Client: The target is a VOC domain-containing protein from Rhodospirillales.

Target sequence: MMRIGFLPSDFNPMILMLGEAEDCRALGGVLRQFARDGRDVALRDLGFCRAAGVDMVLTAAPGPAGVHPSGDHRFIWRVPPDLAAQFADRLDDLAEPGRVAGSEALDCDTADGIAVKVSRGEYTDDFLRAD

Starting minibinder: NHYEEVRKRLEEIAEEARKIADRAKAGSSGLEFILEYTEKKKEEGLPPEDLTSLKIMLIDVNDEIFKDQ

In silico complex, binder last:
């Protein structure tokens, strides 16, 4: 199960995703298919995702790349197709059987975008809580 | 009470920092700061929003340590 949380900050907010190898591989597959067809993906519709208090939609729609707020607990994740394919490759690398722990940034290099991090074997679910 | 909850959560952050230090090949001033800061704040207390900032800092320090690998 890929567990997703938002860590608010005045300076460096973060979407944090915690999962096992199979979750990283599954998300990589989603991003790779998105790179091919450009169809929006609501993360809540993915059976392997659990995102309490984070409603995020991956989209190719025009606008600033990266993660941006779109409402209360709602986010738009705009990813260019070539970068989505690169993100899929990073997630496949994170899922490698010989790798015990690690993380990958899925940032789109925008000044105003919220950082996205996927991690395996490093953090407890308490890190997903915003207080 | 909220002081005990904050102390417990600070100890969890310190434990994750120690696990990162065990995996690192070299010392990190960022990890040393986090470990010293958590010990100090266990006695002083810490507002909840500062717990979130500390988690983000630890994640960023971890990334910096391992960004080449």
């Amino acid at each position: 199960m890929m567990r997703i949380g938002f860590l608010p900050s005045d300076f460096n907010p973060m979407i944090l995703m915690l999962g096992e190898a199979e979750d990283c591989r599954a998300l990589g597959g989603v991003l790779r298919q998105f790179a091919r067809d450009g169809r929006d993906v609501a993360l809540r519709d993915l059976g392997f995702c659990r995102a309490a208090g984070v409603d995020m939609v991956l989209t190719a729609a025009p606008g600033p790349a990266g993660v941006h707020p779109s409402g209360d607990h709602r986010f738009i994740w705009r990813v260019p197709p070539d970068l989505a394919a690169q993100f899929a490759d990073r997630l496949d690398d994170l899922a490698e059987p010989g790798r015990v722990a690690g993380s990958e940034a899925l940032d789109c290099d925008t000044a105003d975008g919220i950082a996205v991090k996927v991690s395996r074997g490093e953090y407890t679910d308490d890190f997903l809580r915003a207080d | 009470n909220h002081y005990e909850e904050v102390r417990k959560r600070l100890e969890e952050i310190a434990e994750e920092a120690r696990k990162i230090a065990d995996r690192a090949k070299a010392g990190s001033s960022g990890l040393e700061f986090i470990l010293e800061y958590t010990e100090k704040k266990k006695e002083e207390g810490l507002p909840p929003e500062d717990l979130t900032s500390l988690k983000i800092m630890l994640i960023d320090v971890n990334d910096e340590i391992f960004k080449d690998q």

Consultant: All structures and outcomes here are computed predictions, and none has been tested experimentally.

Client: What does the binder change D63N do?

Consultant: D63, on helix 3, hydrogen-bonds to target S103 and lies against target K117, forming a salt bridge. Predicted binding is far weaker with asparagine, so the starting design remains the baseline. The mutant has no reliable placement on the target. Asparagine is about the same size but neutral, which suggests that the charge facing K117 matters.

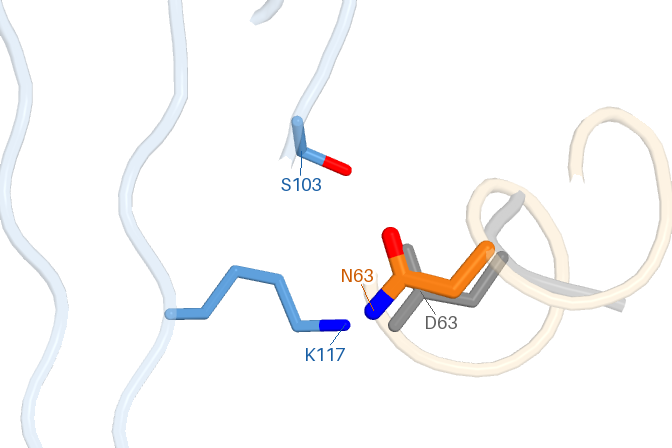
D63N laid onto the earlier design's pose near target S103 and K117, with the old side chain gray, the new one orange and target residues blue. Throughout, dashed lines are the polar contacts of just the one model drawn; the text counts only contacts that most of the models share.

Client: What about E12R, on the binder's helix 1?

Consultant: E12 sits close to another negative charge, target D126. The mutant comes out behind in the prediction and is dropped. Arginine does form a salt bridge with D126, and binder K55 gains one with target D131, so the contacts don't explain the loss. Turning an apparent repulsion into an attraction need not improve a design.

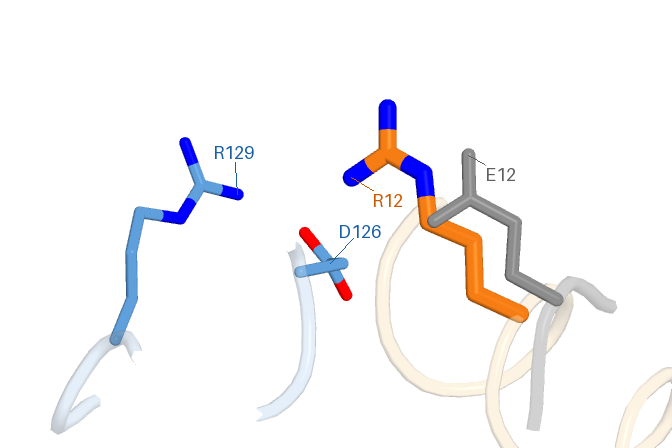
E12R with target D126 and R129.

Client: And Q69N?

Consultant: Q69 is in a loop at the binder's end and makes no lasting contact with the target. Predicted affinity is essentially unchanged, and the baseline keeps glutamine. Asparagine also stays out of the interface, so shortening this side chain probably matters little.

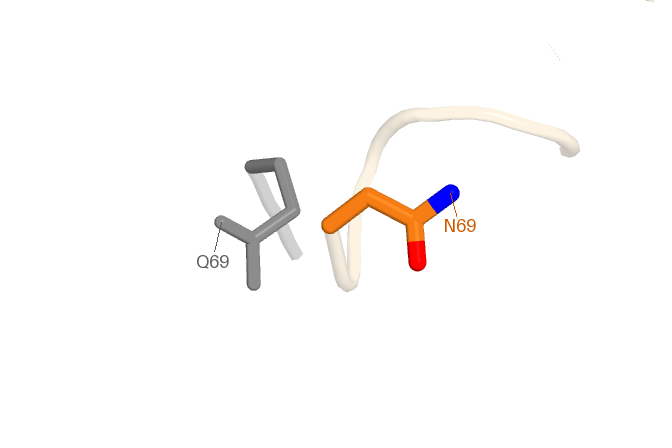
Q69N, with no target residue near enough to draw.

Client: How does R9W fare?

Consultant: R9 reaches from helix 1 to form salt bridges with target D126 and D131, while lying near the positive target R129. Predicted affinity falls sharply, so arginine stays. No dependable bound arrangement emerges with tryptophan. A neutral ring cannot replace those salt bridges, and its bulk may also fit poorly.

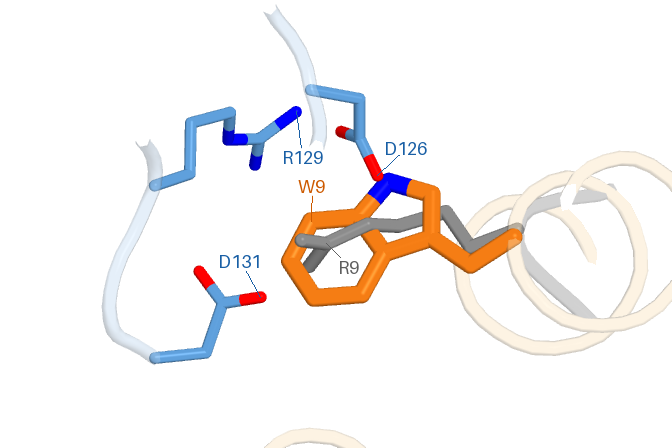
R9W laid onto the earlier design's pose, with target D126, R129 and D131.

Client: What happens with S53D?

Consultant: S53, on helix 3, has no consistent partner on the target. This change is expected to enhance affinity, and the mutant becomes the baseline. The aspartate just grazes target S9, while binder R9 now rests against target D126. A carboxylate reaches farther than serine and can accept a hydrogen bond from a hydroxyl, which may suit S9, though so light a contact is thin evidence.

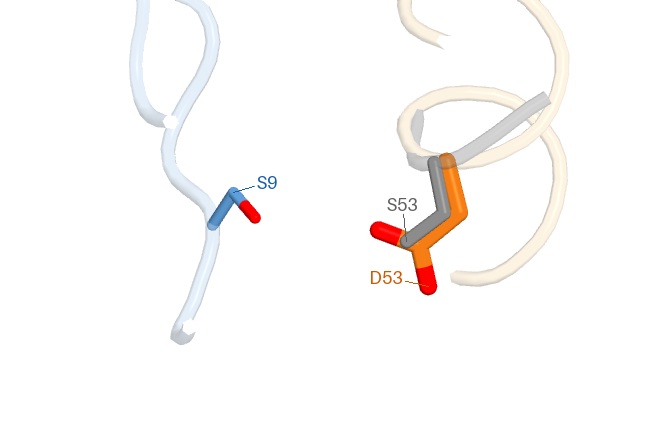
S53D beside target S9.

Client: What does L58F do on that baseline?

Consultant: L58, also on helix 3, sits against the ring of target F127. The result is a large predicted loss, and leucine is kept. The mutant cannot be placed with confidence. Both side chains are hydrophobic, so shape is the likely problem: a larger, rigid ring may not fit where leucine does.

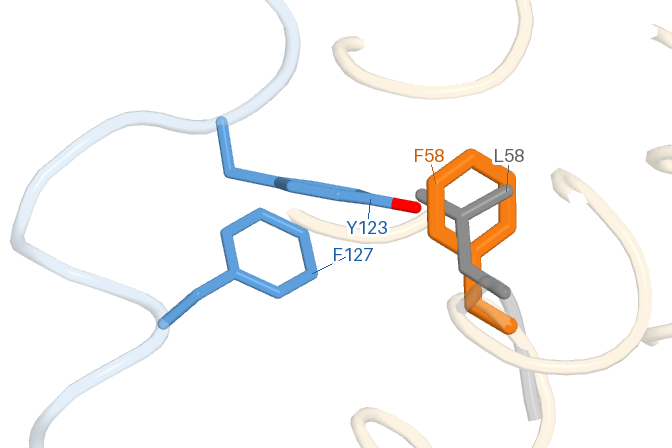
L58F with target Y123 and F127.

Client: How about N62W?

Consultant: N62, one turn along the same helix, hydrogen-bonds to target E122 and Y123. The mutant comes out far behind in the prediction and is set aside. Its position on the target is uncertain. Tryptophan probably cannot reproduce the bonding of a small amide that both donates and accepts hydrogen bonds.

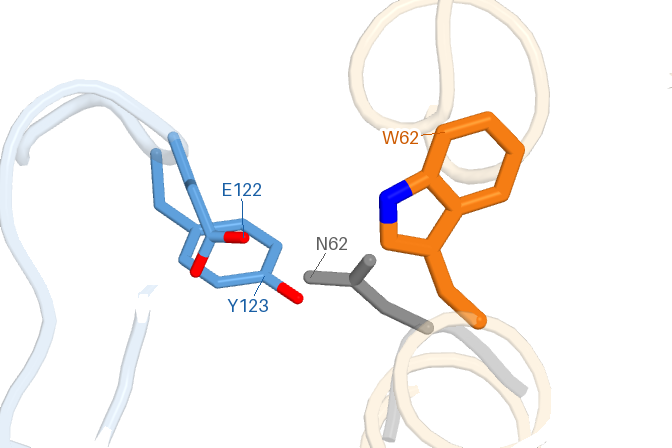
N62W with target E122 and Y123.

Client: And E49N?

Consultant: E49, early in helix 3, only brushes target D131. Predicted binding is much weaker, so glutamate stays. Asparagine brushes D131 too, and binder E12 and K55 gain close contact with target D126, none of which accounts for the drop. The glutamate might support the binder's own helix or charge balance, but that is conjecture.

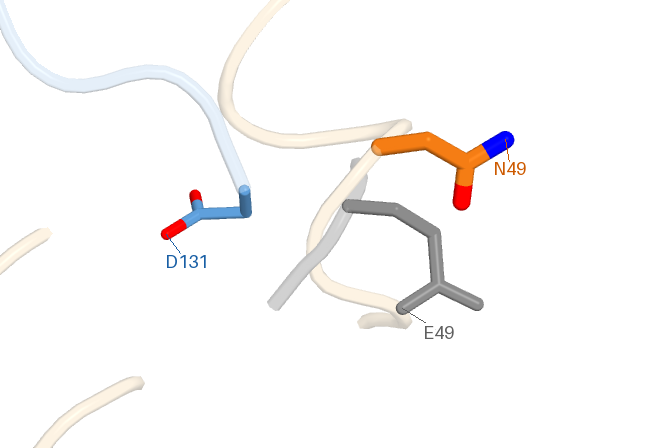
E49N near target D131.

Client: What comes of T52I?

Consultant: In the baseline, T52 on helix 3 rests against target L7. Predicted affinity rises greatly, and this mutant becomes the baseline, carrying both S53D and T52I. Isoleucine keeps the L7 contact and also reaches target P8, A130 and D131. Replacing a small polar side chain with a larger hydrocarbon probably fills this largely nonpolar patch better.

Contacts shift on helix 1 as well. Binder R9 and E16 gain hydrogen bonds to the backbone of target D131 and Y123, respectively, and binder E12 gains one to target T124. Meanwhile, D131 loses its salt bridge with R9 and its contact with binder P48. Some of the benefit may therefore come from the whole interface settling differently.

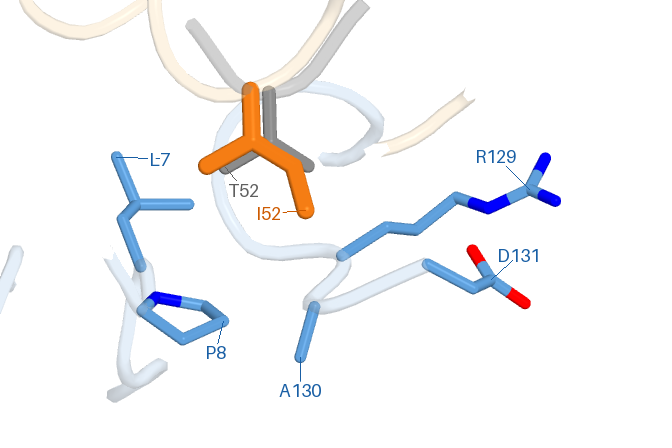
T52I among target L7, P8, R129, A130 and D131.

Client: What about N62I?

Consultant: The asparagine being replaced is the one that hydrogen-bonds to target E122 and Y123. Isoleucine is expected to reduce affinity severely and is not adopted. As with tryptophan, no trustworthy complex emerges. Since two hydrophobic residues of quite different size both lose, the missing polar bonds are a likelier cause than bulk alone.

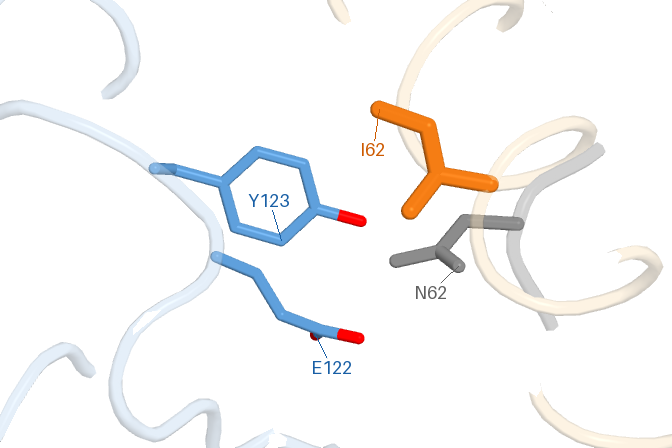
N62I with target E122 and Y123.

Client: How does G27A turn out?

Consultant: G27 lies in a binder loop, with no stable target contact. Predicted binding is far weaker, so the baseline keeps glycine. The mutant has no well-defined binding position, and no direct contact explains why. Glycine allows backbone angles that are unfavorable for alanine, so the loop may need it to arrange the helices.

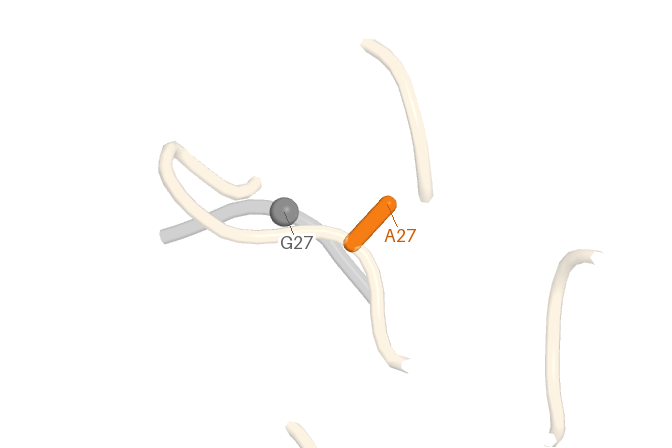
G27A, with no target residue within drawing range.

Client: And E49I?

Consultant: In the present baseline, E49 has no persistent contact with the target. This change brings a large predicted loss and is discarded. Isoleucine finds no partner either, while binder E16 loses its hydrogen bond and packing with target Y123, and binder I52 loses touch with target D131. Both neutral replacements, one polar and one hydrophobic, fare badly, which hints at an indirect role for the negative charge.

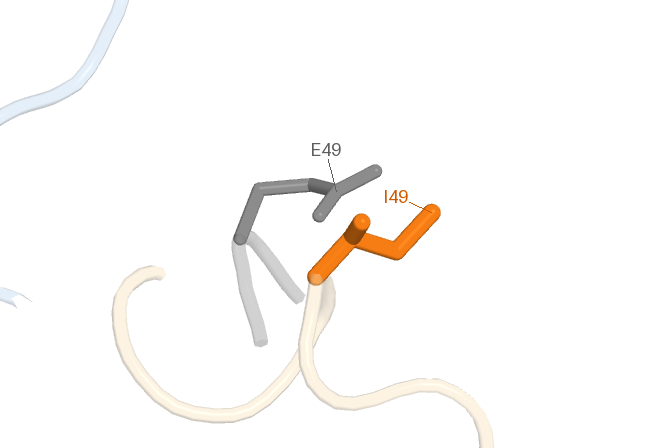
E49I, with no target residue close enough to show.

Client: What does reversing a charge with R9E do?

Consultant: R9 now lies against target D126 and R129, forms a salt bridge with D126 and hydrogen-bonds to the backbone of target D131. Predicted affinity falls steeply, and arginine is retained. Glutamate only skims D126 and R129. Binder E5 also loses its salt bridge with R129, and binder E12 and E16 lose their hydrogen bonds to target T124 and Y123. Together with R9W, this suggests that a long, positive side chain anchors helix 1 to this acidic stretch.

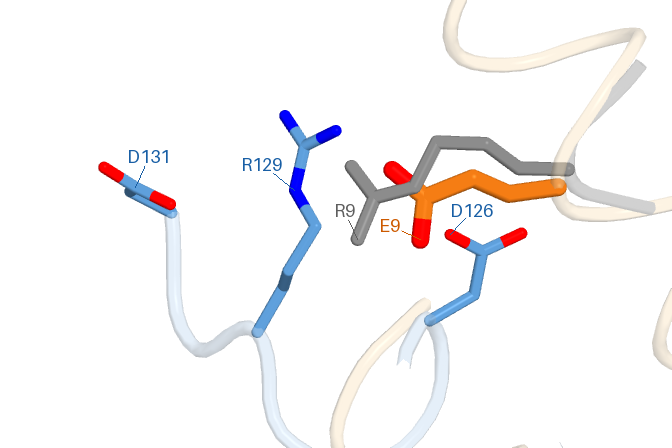
R9E with target D126, R129 and D131.

Client: What if D53S puts the original serine back?

Consultant: In this baseline, D53 makes a hydrogen bond to target S9. The reversion comes out far behind in the prediction, so aspartate stays. With serine, the binder lacks a convincing placement even though I52 is still present. That agrees with the earlier gain from S53D, and suggests that aspartate's reach or charge remains important alongside the improved packing.

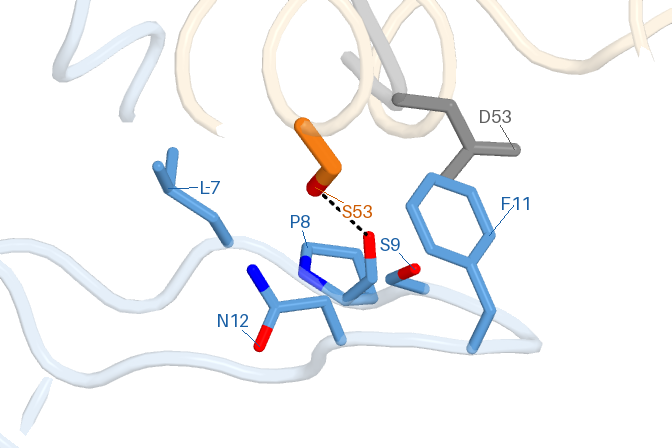
D53S with target L7, P8, S9, F11 and N12.

Client: How about E16D?

Consultant: E16, on helix 1, lies against target Y123 and F127 and hydrogen-bonds to the Y123 backbone. Predicted binding is weaker, and glutamate is kept. Aspartate bonds to the backbone of target T124 instead, without the aromatic contacts, and binder E12 loses its own bond to T124. The charge is the same, so glutamate's extra methylene probably provides the needed reach and packing surface.

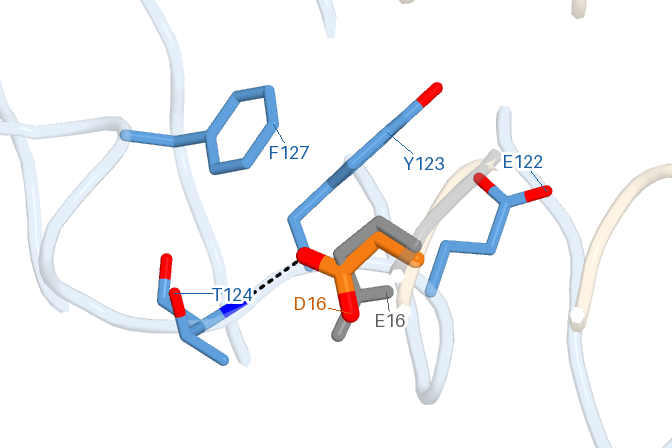
E16D with target E122, Y123, T124 and F127.

Client: What happens with R23E?

Consultant: R23, farther along helix 1, touches target A101 and forms a salt bridge with target E122. The change is expected to reduce affinity greatly, so the baseline stands. Glutamate holds no lasting target contact, plausibly because E122 repels it. Binder R9 regains its salt bridge with target D131, but binder I52 loses contact with that residue, and binder E16 loses its bond to the backbone of target Y123.

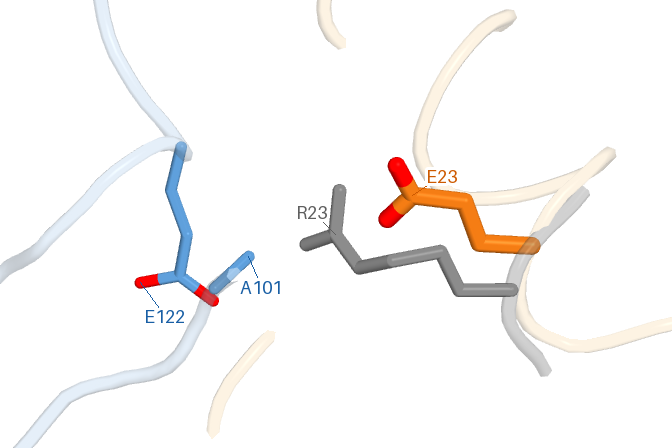
R23E with target A101 and E122.

Client: Which design is best overall?

Consultant: The one carrying S53D and T52I. Its predicted binding is far stronger than that of the starting design, and its interface is modelled with confidence.

Final sequence: NHYEEVRKRLEEIAEEARKIADRAKAGSSGLEFILEYTEKKKEEGLPPEDLIDLKIMLIDVNDEIFKDQ

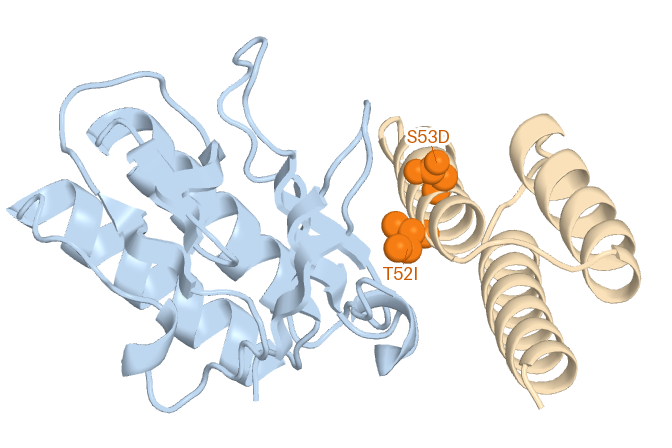
The whole final complex, with the target pale blue, the binder pale orange and the side chains changed by T52I and S53D as orange spheres.

Client: So what does this target want from a binder?

Consultant: The predictions favor a hydrophobic face on helix 3, bordered by well-matched polar groups. Binder I52 covers the patch around target L7, P8 and A130, and binder L58 fits against target F127. Binder I56 meets target L7 and N12, while binder I59 contacts target M14, L16, K117, Y123 and F127. Neither of those two is varied here, so their importance is inferred from the structure, as is that of binder K55, which pairs with target D126.

Around that face, the predictions favor aspartate at binder position 53 for target S9, asparagine at 62 for target E122 and Y123, and aspartate at 63 for target S103 and K117. On helix 1, they favor arginines at 9 and 23, facing target D126 and E122, and a glutamate at 16, long enough to reach target Y123 and F127.

They argue against removing or reversing those charges, putting hydrophobic residues at binder position 62, enlarging L58 to phenylalanine, or installing arginine at 12 just to add a salt bridge. They also favor keeping binder G27 and E49, where changes bring large predicted losses despite little or no contact with the target.